The binder covers a mostly helical surface of the archaeal nucleoside-triphosphatase DRN25_02930, where the helix that ends the target's chain runs beside an earlier helix and the loop that follows it. Exposed aromatic and aliphatic side chains lie here among charged ones.

Target sequence: MKVLITGRPQSGKTTLCKKVFHFLQSKITIGGMITEEIRENNRRMGFKLIDLISGKTGILAHVNIKGRKIGKYYVNIENLENIGIKALERAENSDLIIIDEIGPMELLSRKFNDKVIELFSQKRDILATIHYRIKHPIKNMKDVEIYFLNEKNREQITFKVIKKFGG

Starting design, a 72-residue minibinder: QKPRRFTKEDLDWLERIFKELLKKNPGGNSKKAWKIMEPIMEEMNKLLDNGTEEELEEYKKEVEKEVEKMPQ

The binder lays its first two helices and its N-terminal loop across the target's Phe23, Phe159 and their neighbours. Every structure and outcome described here comes from computation, and none from experiment.

The thing to know about the first candidate, S30D+D49S, is that it greatly weakens the predicted interaction. In the starting design, binder Ser30 hydrogen bonds to the target's Glu155, and binder Asp49 forms a salt bridge with the target's Lys27. The candidate cannot be placed reliably. Plausibly, aspartate repels Glu155 while serine gives up the charge pair.

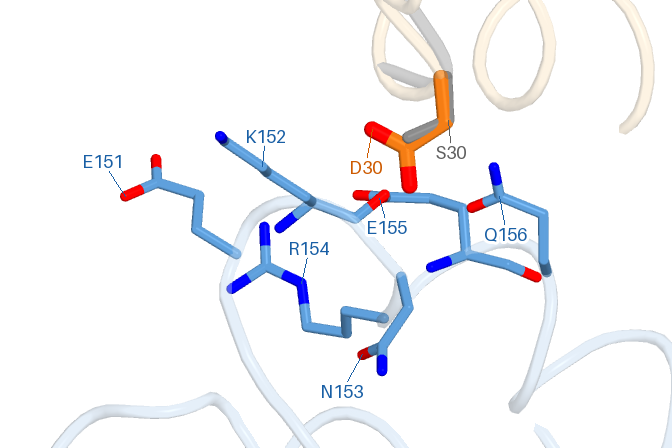
S30D laid onto the earlier pose near target Arg154 and Glu155, with the old side chain gray, the new one orange and target residues blue. The close-ups each come from a single predicted structure, whose polar contacts are dashed; only those that persist from model to model count as bonds in the text.

If L11W+E42F is applied, binding is predicted to go up. In the first helix, Leu11 rests on the target's Lys163 and Gly166, and the larger tryptophan also reaches Phe159, Ile162 and Gly167. In the second, Phe42 gives up glutamate's hydrogen bond to target His22 but still lies against His22 and Phe23. Broader nonpolar cover seems to outweigh lost polar contacts, which include those of binder Arg5. Both edits enter the working design.

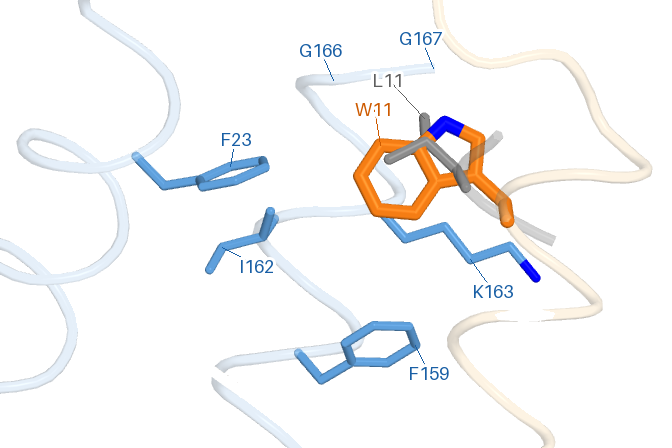
L11W beside target Phe159, Ile162, Lys163, Gly166 and Gly167.

With K2L+W34L in place, the target is expected to be engaged far worse than by the working design. Binder Lys2 has no lasting contact, whereas Trp34 spreads from the second helix across the target's Lys19, Glu155, Thr158, Phe159 and Ile162. No dependable pose emerges, probably because leucine cannot span that area.

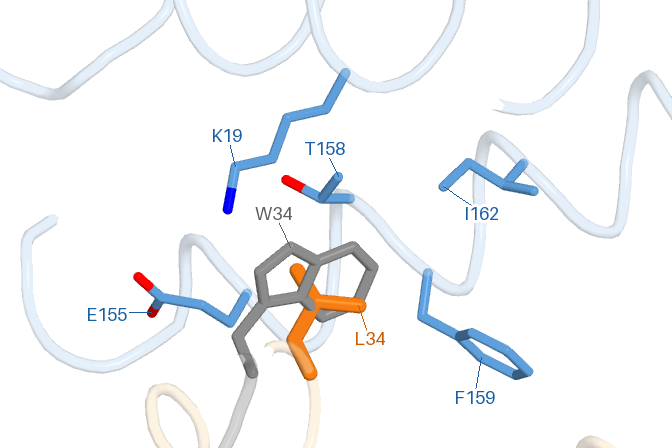
W34L among target Lys19, Glu155, Thr158, Phe159 and Ile162.

The thing to know about G28S+F42E is that it weakens the modelled interaction. Loop residue Gly28 only grazes the target's Lys152, and serine holds no contact. Glu42 regains the hydrogen bond to target His22 but lacks the ring's packing on His22 and Phe23. This suggests that an aromatic serves better here, although the loop edit may contribute.

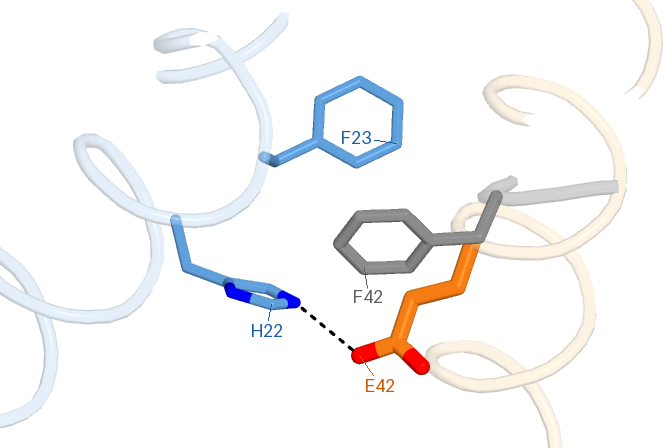
F42E next to target His22 and Phe23.

If F18M+F42Y is applied, predicted binding drops sharply. Phe18, in the first helix, lies on the target's Glu155, Gln156 and Phe159, and methionine keeps none of this. Tyr42 still meets target His22 and Phe23, so the missing ring at 18 is the likelier cause. The salt bridge from binder Asp12 to target Lys163 and the hydrogen bond from binder Ser30 to target Glu155 also disappear.

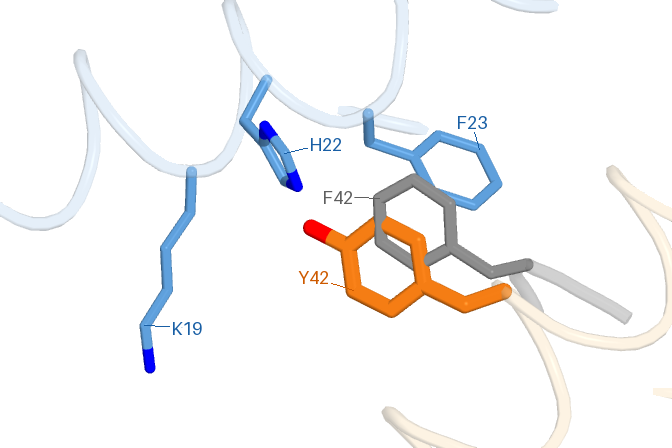
F42Y near target Lys19, His22 and Phe23.

With W34E+N45Y in place, modelled engagement falls far below that of the working design, and the binder finds no trustworthy position. Glutamate replaces the broad indole with a charge close to the target's Glu155 and nonpolar Phe159, presumably a poor match. Tyrosine may also crowd the spot where binder Asn45 fits against target Phe23 and Lys27.

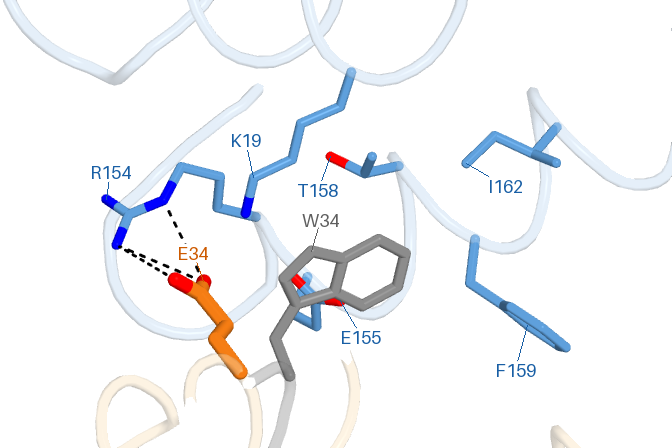
W34E facing target Glu155, Thr158, Phe159 and Ile162.

The thing to know about L14Q+E15L is that it severely weakens the computed interaction. Both original first-helix residues touch the target's Phe159, and Glu15 also pairs with its Lys163. The candidate's placement is uncertain. It likely has the chemistry backwards, with a polar amide beside the ring and no acid for the lysine.

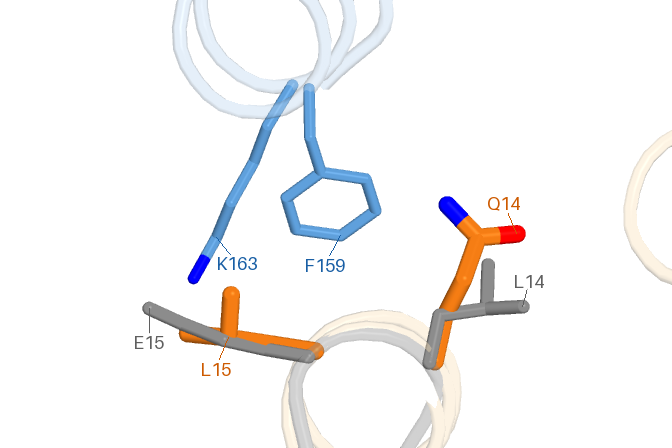
L14Q+E15L laid onto the earlier pose beside target Phe159 and Lys163.

If W34Y+E38Q is applied, binding is expected to go down steeply. Binder Glu38 only brushes the target's Lys19 at this stage, so the larger loss is probably the wide footprint of Trp34, which a single ring may not reproduce. The pose is too uncertain to confirm this.

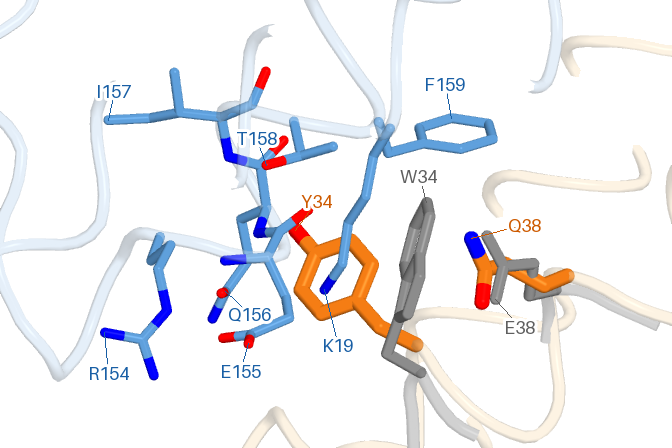
W34Y+E38Q laid onto the earlier pose near target Lys19, Glu155, Thr158 and Phe159.

With F6R+N29Q in place, predicted engagement is much poorer than the working design's. Phe6, in the N-terminal loop, sits against the target's Phe23, while arginine merely skims Phe23, Lys27 and Gly166. Binder position 29 holds no contact in either form. Trading ring contact for a positive charge near a lysine is the likely cost.

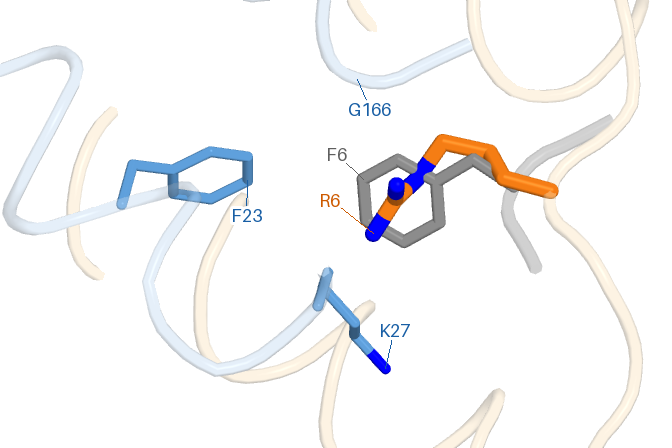
F6R near target Phe23, Lys27 and Gly166.

The thing to know about G28P+F42E is that it weakens the predicted interaction by a wide margin. Glu42 touches target Phe23 but loses His22, Pro28 makes no stable contact, and binder Ser30 leaves target Glu155. Since the same glutamate costs less alongside Ser28, proline probably adds harm by constraining the loop that leads to Ser30.

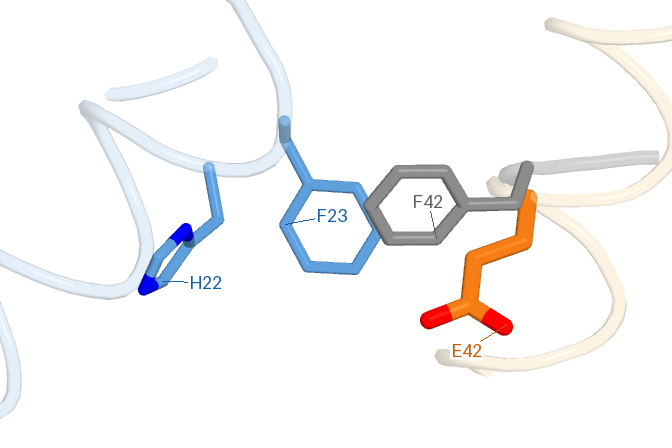
F42E beside target His22 and Phe23.

If W11Y+D49E is applied, computed binding goes down heavily, and no reliable pose is found. Both edits look conservative. Yet tyrosine may not cover the stretch from target Phe159 to Gly167 as Trp11 does, and the longer acid at 49 may misalign the salt bridge to target Lys27. Their effects cannot be separated.

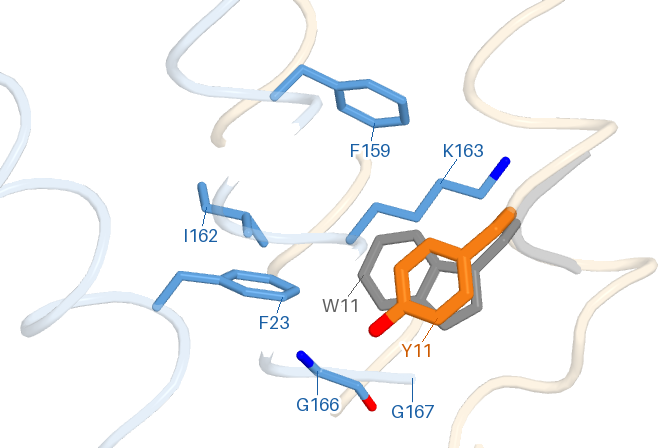
W11Y laid onto the earlier pose by target Phe159, Ile162, Lys163 and Gly166.

With K19A+K35A in place, the target is predicted to be engaged better than by the working design. Neither binder position holds a contact before or after, so contacts do not explain the gain. Alanine favors helices, and shedding positive charge may suit this lysine-rich site. Both edits are carried forward, and in the new working design binder Glu38 forms a salt bridge with the target's own Lys19.

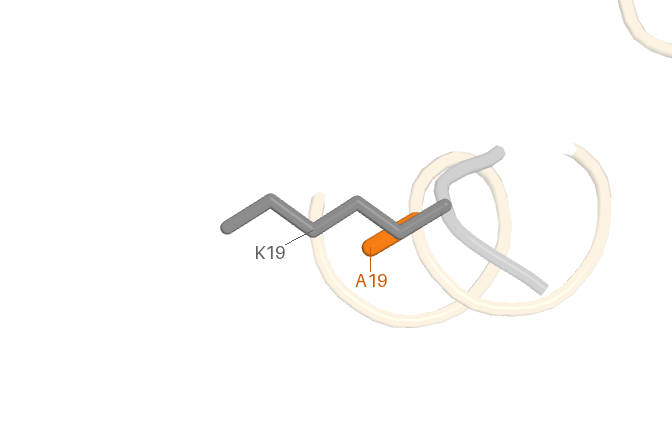
K19A on the binder, with no target residue close enough to draw.

The thing to know about W34Y+E38D is that it markedly weakens the modelled interaction. Asp38 keeps the salt bridge to target Lys19. Tyr34 meets the target's Glu155, Gln156 and Phe159 but misses Lys19, Thr158 and Ile162, and binder Leu14 and Phe18 lose contacts too. New hydrogen bonds from binder Asn45 and Asp49 apparently cannot make up for the thinner packing.

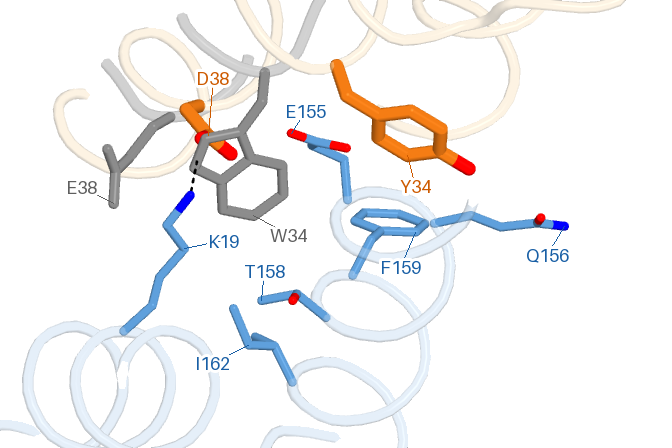
W34Y+E38D among target Lys19, Glu155, Gln156 and Phe159.

If W13F+M37L is applied, binding is expected to rise. Binder position 13 stays off the interface, and Leu37 rests on the target's Phe159 just as methionine does. The contacts leave the gain unexplained, though the less flexible leucine may settle against the ring more readily. The working design takes both edits.

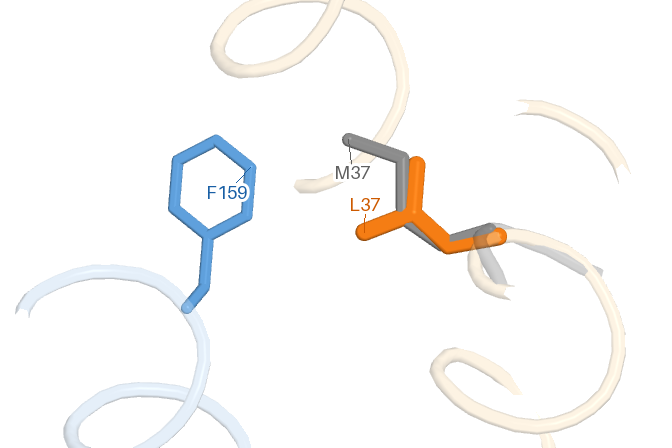
M37L against target Phe159.

With K2L+E38M in place, computed engagement is worse than the working design's. Binder position 2 again holds no contact. Met38 exchanges the salt bridge to target Lys19 for packing on Phe23, and binder Met41 slips off target Ile162. An acid seems more useful at this edge than extra nonpolar surface.

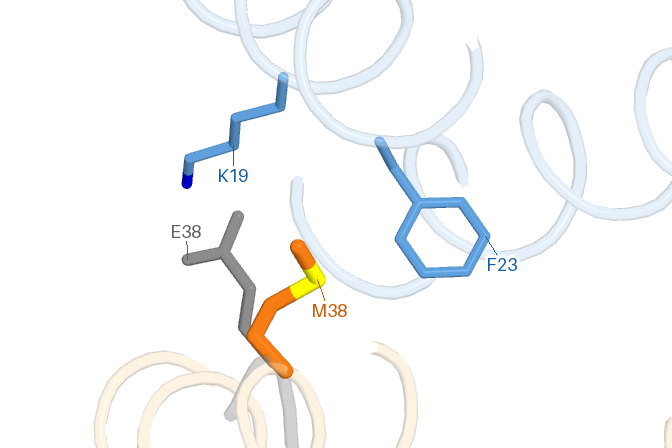
E38M near target Lys19 and Phe23.

The thing to know about W34L+D49N is that it greatly weakens the expected interaction and leaves the pose unresolved. Leucine again removes the indole that spans both target helices, and neutral asparagine cannot keep the salt bridge from Asp49 to target Lys27. Leu34 also fares badly with Asp49 intact, so it may be enough to account for the result.

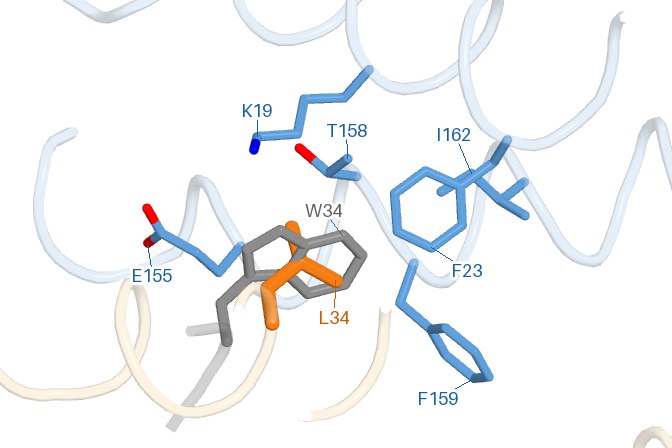
W34L near target Lys19, Thr158, Phe159 and Ile162.

If K31P+N45D is applied, predicted binding falls a long way. Asp45 retains the packing on target Phe23 and Lys27 and adds a salt bridge to the latter, while Pro31 removes a positive charge near target Arg154 and just grazes Glu155. However, binder Ser30 loses its hydrogen bond to target Glu155, and binder Glu38 its bridge to target Lys19. Proline may disturb the start of the second helix, masking any electrostatic benefit.

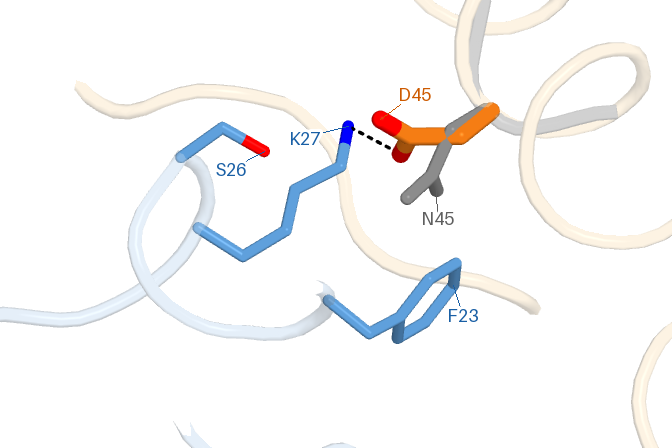
N45D beside target Phe23, Ser26 and Lys27.

The best design overall combines L11W+E42F, K19A+K35A and W13F+M37L. It is predicted to bind far better than the starting design, with a confidently modelled interface.

Final design: QKPRRFTKEDWDFLERIFAELLKKNPGGNSKKAWAILEPIMFEMNKLLDNGTEEELEEYKKEVEKEVEKMPQ

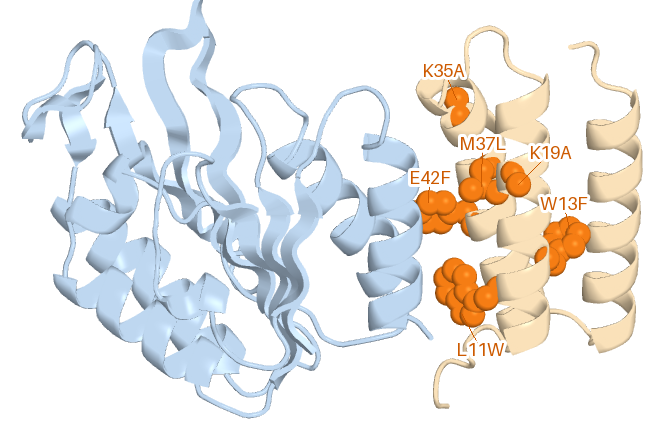
The whole final complex, with the target pale blue, the binder pale orange and the side chains that differ from the start as orange spheres.

The predictions favor broad nonpolar cover of the target's Phe159, Ile162 and Phe23. On the binder, that means tryptophan at 11 and 34, phenylalanine at 6, 18 and 42, and aliphatic side chains at 14, 37 and 41. The evidence is most consistent for Trp34, since every candidate that replaces it fares far worse. Around this core, they favor binder acids at 15, 38 and 49 facing the target's Lys163, Lys19 and Lys27, a serine at 30 for its Glu155, and a compact asparagine at 45. Alanine at 19 and 35 and phenylalanine at 13 belong to improved candidates without holding any target contact.

The predictions argue against shrinking the binder's interface aromatics or replacing them with charges, placing an acid opposite target Glu155, and putting proline near the start of the binder's second helix. Because every edit comes paired with another, these preferences for single positions remain inferences.